# Side-chain swaps in a nanobody against a PTS system EIIA component

The target is the ascorbate-specific PTS system EIIA component from Psittacicella.

Target sequence: MSVNLKDSLLQNNSIRLKQKVATWQEAVKLGTDILEANGTITPDYYQAILKCEAEHGPYFHLCPGLAMPHARPEDGVKVNSFALVTLEEPVALSDGSLVDVFITLAGADNNSHMNALMQIMSTIEDEESDDGVDLERLRSCSSVEDVIKVIDTYVVTTEE

Starting nanobody, numbered sequentially along the chain: EVQLVESGGGLVQPGGSLRLSCAASGRDDSVIIMAWFRQAPGQEREFVAGIISRSGSTLYADSVRGRFTNSRDNSKNTLYLQMNSLRAEDTAVYYCAAYVVKRKKDNQTYVKVSYWGQGTLVTVSS

A model of the two together, with the target as the first chain:
Amino acid sequence: MSVNLKDSLLQNNSIRLKQKVATWQEAVKLGTDILEANGTITPDYYQAILKCEAEHGPYFHLCPGLAMPHARPEDGVKVNSFALVTLEEPVALSDGSLVDVFITLAGADNNSHMNALMQIMSTIEDEESDDGVDLERLRSCSSVEDVIKVIDTYVVTTEE
Amino acid sequence: EVQLVESGGGLVQPGGSLRLSCAASGRDDSVIIMAWFRQAPGQEREFVAGIISRSGSTLYADSVRGRFTNSRDNSKNTLYLQMNSLRAEDTAVYYCAAYVVKRKKDNQTYVKVSYWGQGTLVTVSS
């Protein structure tokens, strides 16, 4: 079962832009707190992300500036959902990588990772950029409407 | 259009290692993700590892994290899966996949397309 990025962000009111935090753990918690309050995950999910990172390092780092925190469906996912958190100042992951865009995925099945990757990378993929991505599309958003415009411009709905 | 051919499968004892290769031809710059999936007899195809084309970052299924390493050689258009500490439950046909996003000109709609290889069999047995 796939989950639509735009629909989930709107349904869960799970967009927080230009936030100020000191650590990547705090950045992740901002997203998981929203989803927990909405009932799409249990409190175990945030803890599972931390445990997985402690065992495997910053496994959720997708590209410079961008992370997709996630854990297993059995780690407390109740409903497929996303949260988007952007930061005014980047935070360092455990390997020193700087991230200022966090898109939390709570996926209820094994295929949720690929569906999420497709949607997230579609929002920032840019053939004309030197590094093939343009994260400024998300980083520069100052309102929910800005985020929706970006998604509507670049992300086609879930695969047929 | 992308054509994918897997190789490197075989019989290996538990605890052993194998390296799978996926040779891609007809490369399409619209490929945003390449991935490995596997299918054991009587089971559904499951995600193993994905690699983001531009960054090289890899995402792993929980069951293989720490044991498998996804990598690529862009000069040869080849995706690799290094499988270490193999277990009997890793026995499956392993498939390479490439995922693309293409835009149509009329209304900024796009078509998501996936390409699959034919698979390579890995058997982990004593």

All structures and effects on binding here are computed rather than measured, and reflect how a prediction model judges each interface.

## V to P at position 100

The first variant swaps V to P at position 100 in the binder's CDR3, where the valine has no lasting contact with the target. What follows is a predicted gain in binding, and this variant becomes the parent, the design on which further swaps are made.

P100 only grazes target M118, but in CDR1, binder I32 now reaches target S122 and binder I33 reaches target M121. Proline restricts the backbone, so it may help by settling the neighbouring loops.

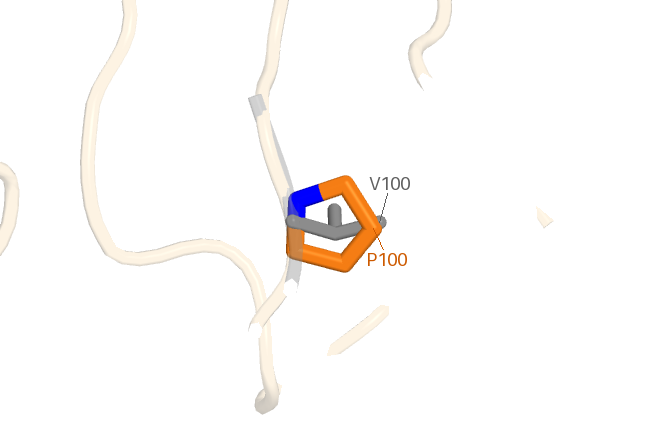
V to P at position 100, with no target residue near enough to draw; close-ups show old side chains in gray, new ones in orange and target residues in blue. Throughout, dashed lines are the polar contacts of just the one model drawn; the text follows the consensus of the predictions, so the two can differ.

## I to V at position 52, S to N at position 57

Both swaps lie in CDR2, where I52 rests against target L62 and M121, and S57 touches L62 and hydrogen-bonds to its backbone. The computed effect is unfavorable for binding, so the parent stays.

N57 adds a hydrogen bond to the backbone of target H61. However, V52 trades target L62 for L117, and binder I32 loses target M118 and S122. The lost packing may outweigh the extra bond, though the two swaps cannot be separated.

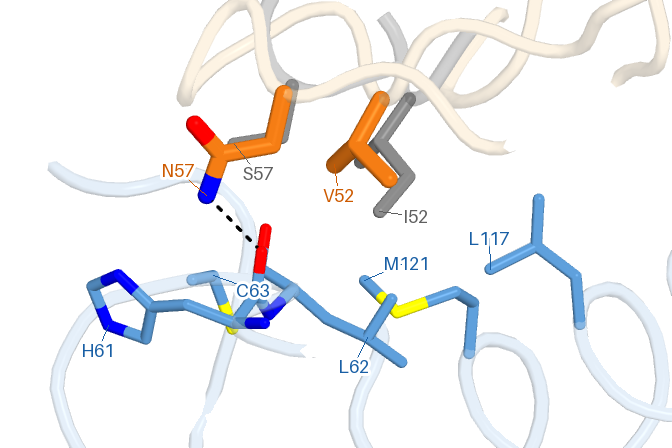
S to N at position 57 and I to V at position 52, with target H61, L62, C63, L117 and M121.

## A to Y at position 35, R to Y at position 54, K to W at position 102

Each CDR receives an aromatic residue. In the parent, A35 brushes target M114, R54 forms a salt bridge with target E125 and lies against G132, and K102 skims target V156. With these swaps, the binder is expected to bind far less tightly, and they are dropped.

The model finds no reliable placement, so there are no new contacts to read. Crowding and loss of the salt bridge are both plausible causes.

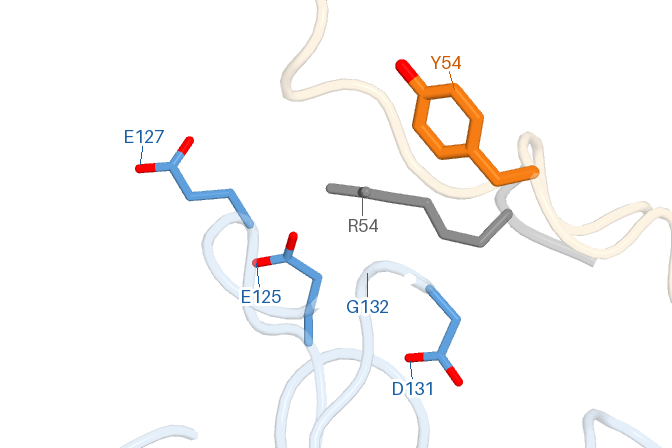
R to Y at position 54, laid onto the parent's pose beside target E125, E127, D131 and G132.

## I to W at position 52, V to E at position 101, K to L at position 104

Binder I52 sits against target L62 and M121. In CDR3, V101 lightly touches target M118 and V156, while K104 has no regular partner. This variant may well bind far less tightly than the parent, which is kept.

No convincing complex emerges. Tryptophan may be too large for the space at 52, and the glutamate would bring a charge close to nonpolar side chains.

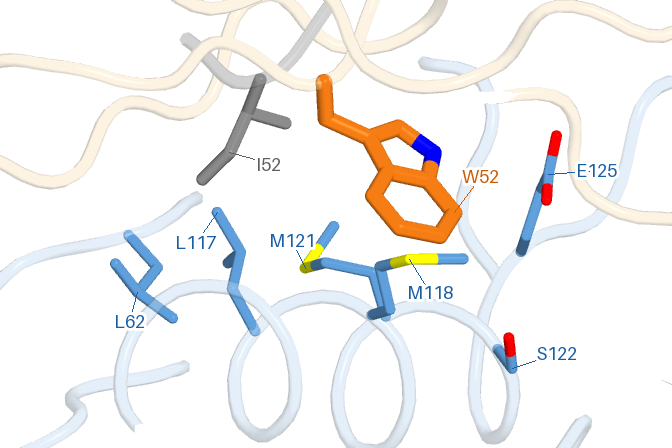
I to W at position 52, with target L62, L117, M118, M121, S122 and E125.

## I to Y at position 52, L to M at position 59, K to S at position 112

Here I52 changes along with its CDR2 neighbour L59, which contacts target L62, H70 and L117, and CDR3 residue K112, which leans on target V156. The predicted consequence is a severe impairment of binding, and the parent stands.

The binder cannot be placed with confidence. A rigid ring with a polar tip may fit poorly between target L62 and M121, but all three swaps disturb packing residues.

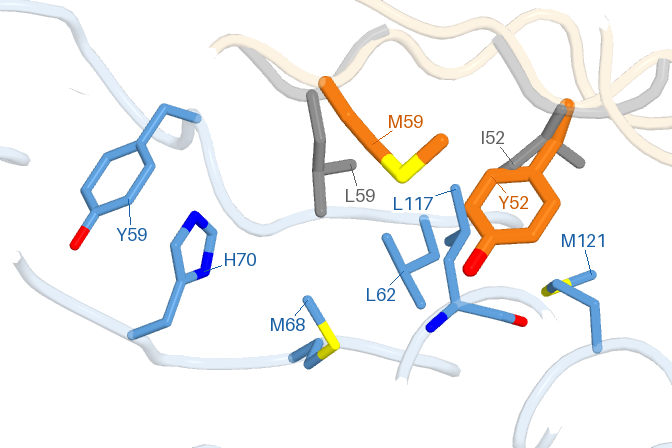
L to M at position 59 and I to Y at position 52, laid onto the parent's pose near target L62, M68, H70, L117 and M121.

## S to G at position 57, V to S at position 113

Binder S57 hydrogen-bonds to the backbone of target L62, whereas V113 in CDR3 makes no persistent contact. The modelled effect is favorable for binding, and this variant is the new parent.

G57 barely meets target L62, and binder S113 stays out of contact. Elsewhere, binder L59 exchanges target H70 for M68, and binder R103 gains a salt bridge with target E125. The serine's bond seems dispensable, and glycine may let CDR2 turn more comfortably, although neither swap is tested alone.

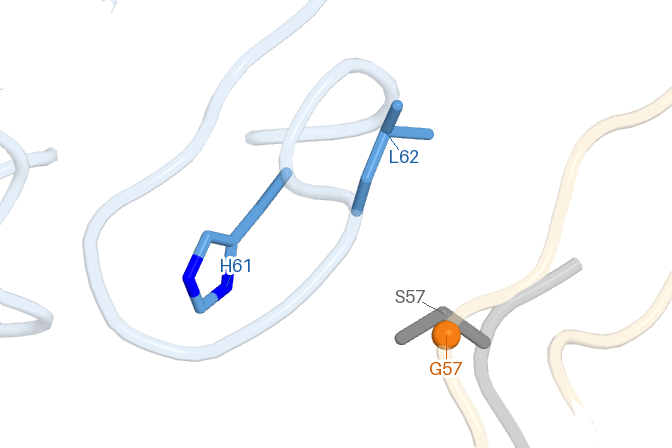
S to G at position 57, with target H61 and L62.

## I to Y at position 52, R to Y at position 54, S to N at position 55

All three sit in CDR2. I52 now contacts target L62, L117 and M121, R54 bonds to the backbone of target S129, and S55 bonds to that of target L62 while touching C63. The swapped binder is expected to bind much less tightly and is set aside.

Its pose is too uncertain to interpret. Two rings and a larger polar group may be more than this closely fitted loop can accommodate.

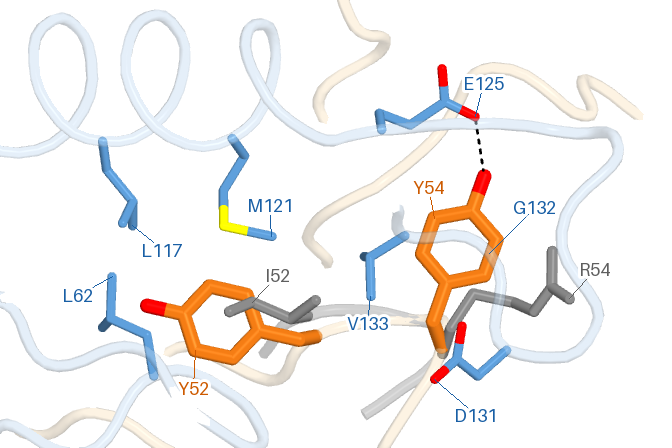
R to Y at position 54 and I to Y at position 52, with target L62, L117, M121, E125, D131 and G132.

## I to M at position 33, K to I at position 102, R to D at position 103

I33 in CDR1 lies along a target helix, touching M114, L117, M118 and M121. In CDR3, K102 and R103 form salt bridges with target E159 and E125, respectively. Taken as a whole, the variant is predicted to bind far more weakly than the parent, which remains.

The binder shifts on the target. M33 misses target M121, I102 makes only glancing contacts, and D103 holds on to nothing. Both salt bridges are gone, so removing positive charge opposite acidic residues is a likely contributor.

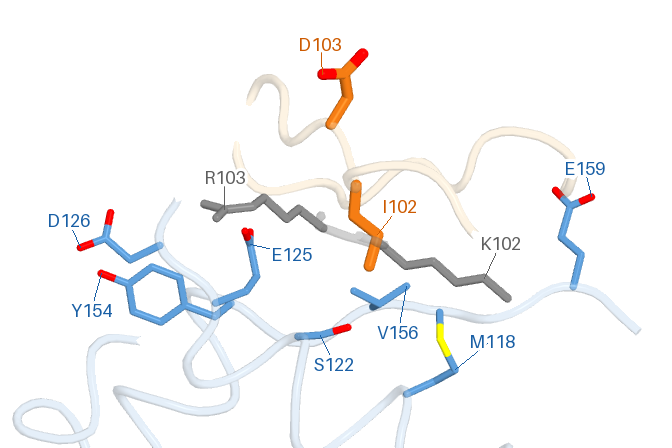
K to I at position 102 and R to D at position 103, with target M118, S122, E125, D126, V156 and E159.

## R to H at position 54, V to Q at position 101, K to W at position 102

In the parent, R54 bonds to the backbone of target S129, V101 rests on target S122, and K102 pairs with target E159. What follows from the swaps is a large predicted loss of binding, so none is kept.

Q101 gains a hydrogen bond to the backbone of target S122, and W102 covers target M118 and V156. Yet H54 retains only its contact with target G132, and the salt bridges from binder positions 102 and 103 disappear. The new contacts apparently cannot replace what the basic side chains supply.

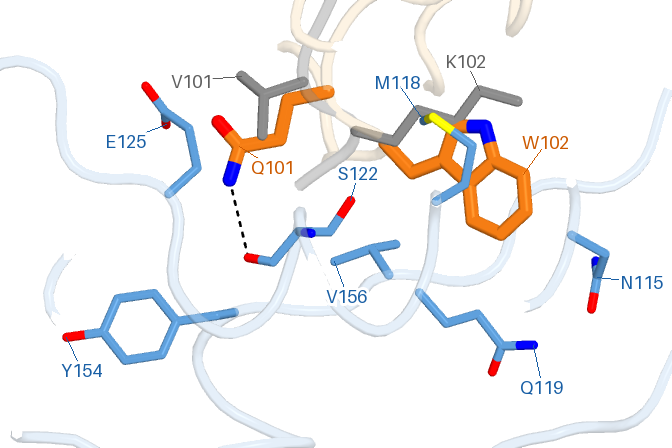
K to W at position 102 and V to Q at position 101, with target M118, Q119, S122, E125 and V156.

## I to W at position 52, Y to L at position 99

Both binder residues meet the same target helix, I52 at L117 and M121, and Y99, from CDR3, at M114 and M118. The computed effect is strongly unfavorable for binding, and the parent is unchanged.

There is no dependable pose to inspect. Adding bulk at one site while removing a ring at the other probably spoils the fit along the helix.

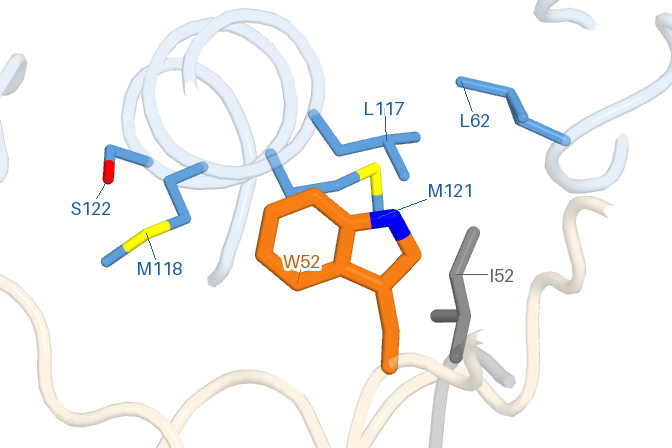
I to W at position 52, among target L62, L117, M118, M121 and S122.

## S to D at position 30, I to Q at position 52, L to Y at position 59

S30 in CDR1 has no stable partner, while binder I52 contacts target L62, L117 and M121, and binder L59 contacts target M68 and H113. With these swaps, binding is expected to be far weaker, and the variant is discarded.

The model cannot settle on an arrangement. A polar amide among nonpolar side chains could be costly, as could the extra bulk at 59.

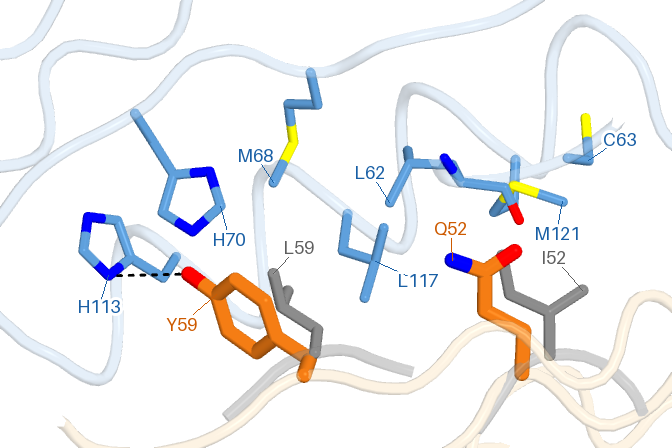
I to Q at position 52 and L to Y at position 59, with target L62, M68, H70, H113, L117 and M121.

## P to V at position 100

This swap restores the starting residue in CDR3, where P100 just grazes target M118. Taken alone, it may well make the binder hold less tightly than the parent, so proline stays.

V100 again has no lasting contact. Binder V101 loses target S122, although other contacts appear, including a hydrogen bond from binder S30 to target E127. Proline is now preferred in two backgrounds while hardly touching the target, which suggests an effect on loop shape.

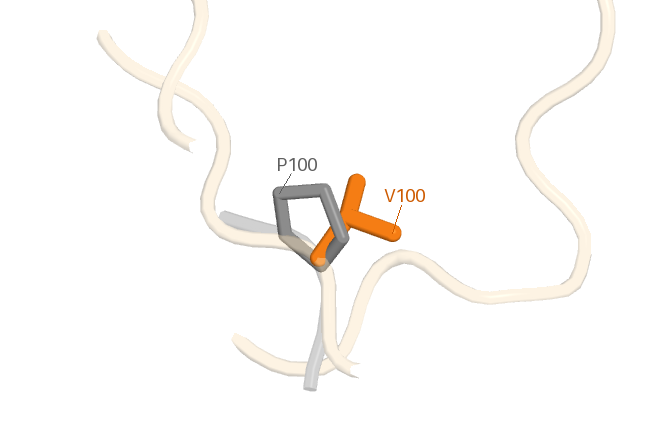
P to V at position 100, with no target residue close enough to be shown.

## V to L at position 101, Y to R at position 110, K to Q at position 112

In the parent's CDR3, V101 touches target S122, Y110 brushes target V156, and K112 has no consistent contact. The predicted result is enhanced binding, and all three swaps pass into the new parent.

L101 spans target S122 and V156. R110 forms a salt bridge with target E125, which binder R103 gives up, bonds to the backbones of target S122 and Y154, and lies against Y154 and V156. Q112 rests on target M118, and both R110 and Q112 make backbone-to-backbone hydrogen bonds with target T157. This network plausibly outweighs the nearness of R110 to the positive target R137, though the credit belongs to the set.

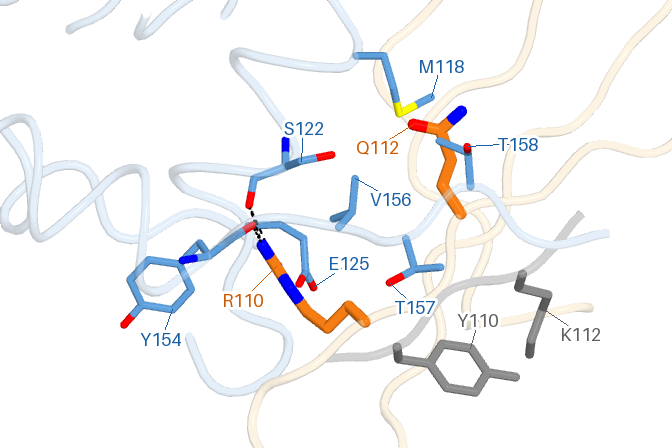
Y to R at position 110 and K to Q at position 112, with target M118, S122, E125, Y154, V156 and T157.

## I to V at position 33

This swap trims one carbon from binder I33, which contacts target M114, L117, M118 and M121. The modelled effect is about neutral for binding, and the parent is retained.

V33 loses only M121 from that set, while binder A35 replaces binder F37 against target M114. A smaller branched side chain seems to preserve enough of the hydrophobic contact.

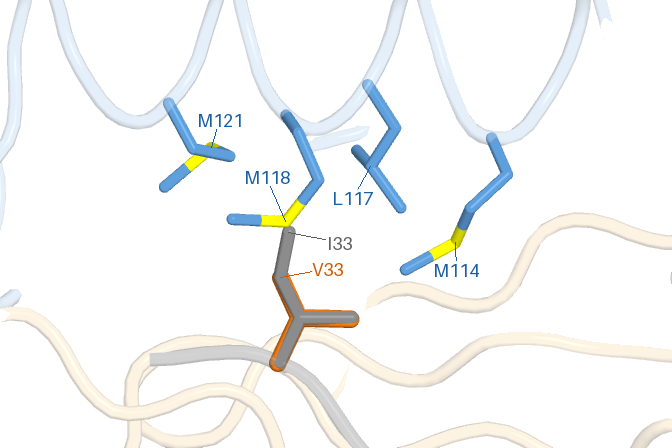
I to V at position 33, with target M114, L117, M118 and M121.

## D to T at position 28, S to A at position 55

D28 in CDR1 makes no sustained contact, whereas S55 in CDR2 bonds to the backbone of target L62 and touches C63. With both swaps, the binder is expected to bind less tightly, so neither is carried forward.

T28 also stays clear of the target. A55 keeps target C63 and gains a backbone hydrogen bond with target D131, but has no hydroxyl for L62. Binder R65 also loses its bond to target H70. The missing hydroxyl is the likelier cause, though position 28 cannot be excluded.

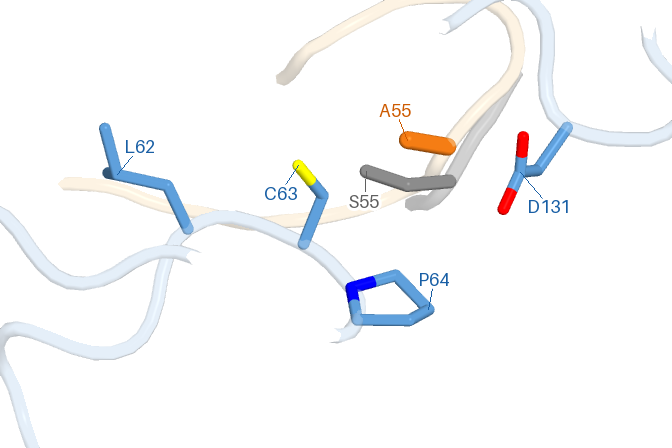
S to A at position 55, with target L62, C63, P64 and D131.

## T to G at position 109

T109 in CDR3 only skims target T157. On its own, the swap to glycine is predicted to weaken binding relative to the parent, and threonine stays.

G109 has no steady partner. Farther away, binder R54 loses target D130 and D131, and binder R65 loses its bond to target H70. The local contacts explain little, but glycine may loosen the backbone next to binder R110.

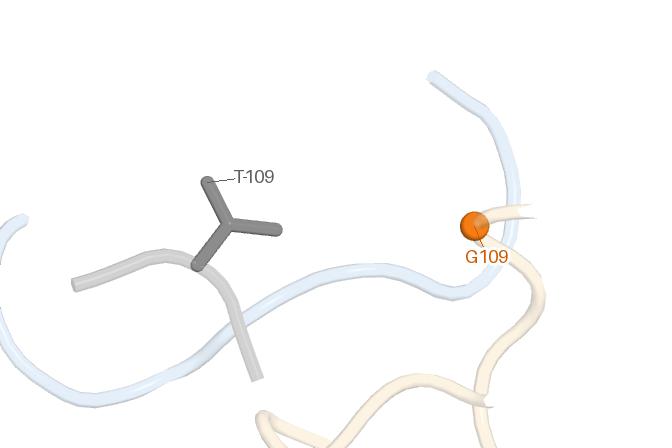
T to G at position 109, with the parent laid onto the variant's pose and no target residue near enough to draw.

## I to A at position 52, L to I at position 59, Y to G at position 99

Binder I52 contacts target L62, L117 and M121, binder L59 contacts target M68, H113 and L117, and binder Y99 covers target M114 and M118. What follows is a large computed drop in binding, and the parent is kept.

The binder moves, with A52 barely reaching target M121 and G99 barely reaching target M118. I59 trades target H113 for H70, and binder R54 leaves target S129, D130 and D131 for a salt bridge with E125. Removing so much nonpolar surface probably hollows out the centre of the interface.

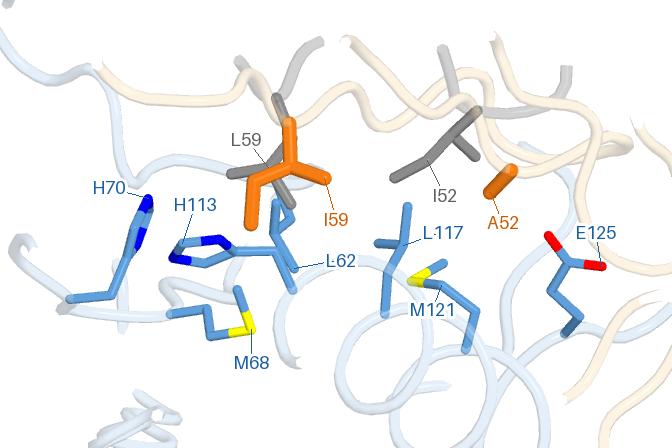
L to I at position 59 and I to A at position 52, with target L62, M68, H70, H113, L117 and M121.

## The resulting design

The best design carries S to G at position 57, V to P at 100, V to L at 101, Y to R at 110, K to Q at 112 and V to S at 113. Its interface is modelled with confidence, and it is predicted to bind far better than the starting nanobody.

Final sequence: EVQLVESGGGLVQPGGSLRLSCAASGRDDSVIIMAWFRQAPGQEREFVAGIISRSGGTLYADSVRGRFTNSRDNSKNTLYLQMNSLRAEDTAVYYCAAYPLKRKKDNQTRVQSSYWGQGTLVTVSS

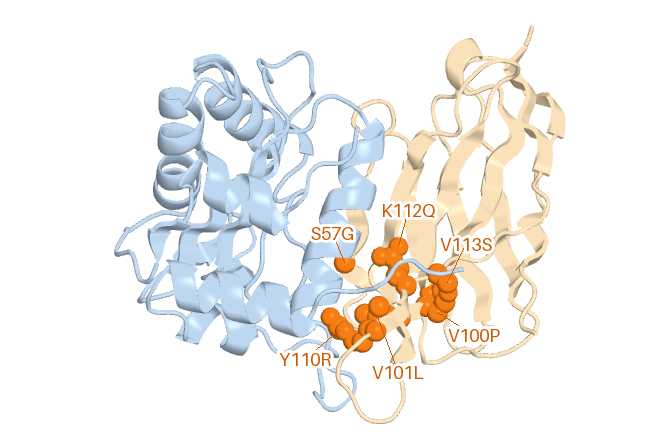
The whole final complex, with the target in pale blue, the binder in pale orange and side chains that differ from the start as orange spheres.

## What this target wants from a binder

The predictions favor a closely fitted hydrophobic surface over target M114, L117, M118 and M121, supplied by binder I32, I33, I52, L59 and Y99 with framework F37 and F47. Valine is tolerated at 33. Isoleucine is the safest choice at 52, since every variant that replaces it fares worse, although each also carries other swaps.

Around that centre, they favor hydrogen bonds to the target's backbone from binder R54, S55, R110 and Q112, and basic side chains facing acidic ones, as with binder R110 at target E125 and binder R103 at target E127. Binder L101 adds nonpolar contact with target V156. Loop shape appears to count too, with proline preferred to valine at 100, threonine to glycine at 109, and glycine at 57 part of a favorable pair.

The predictions argue against combinations that put aromatic rings at binder positions 52 or 54, cut 52 and 99 down to small residues, remove the hydroxyl at 55, or strip positive charge from 102 and 103.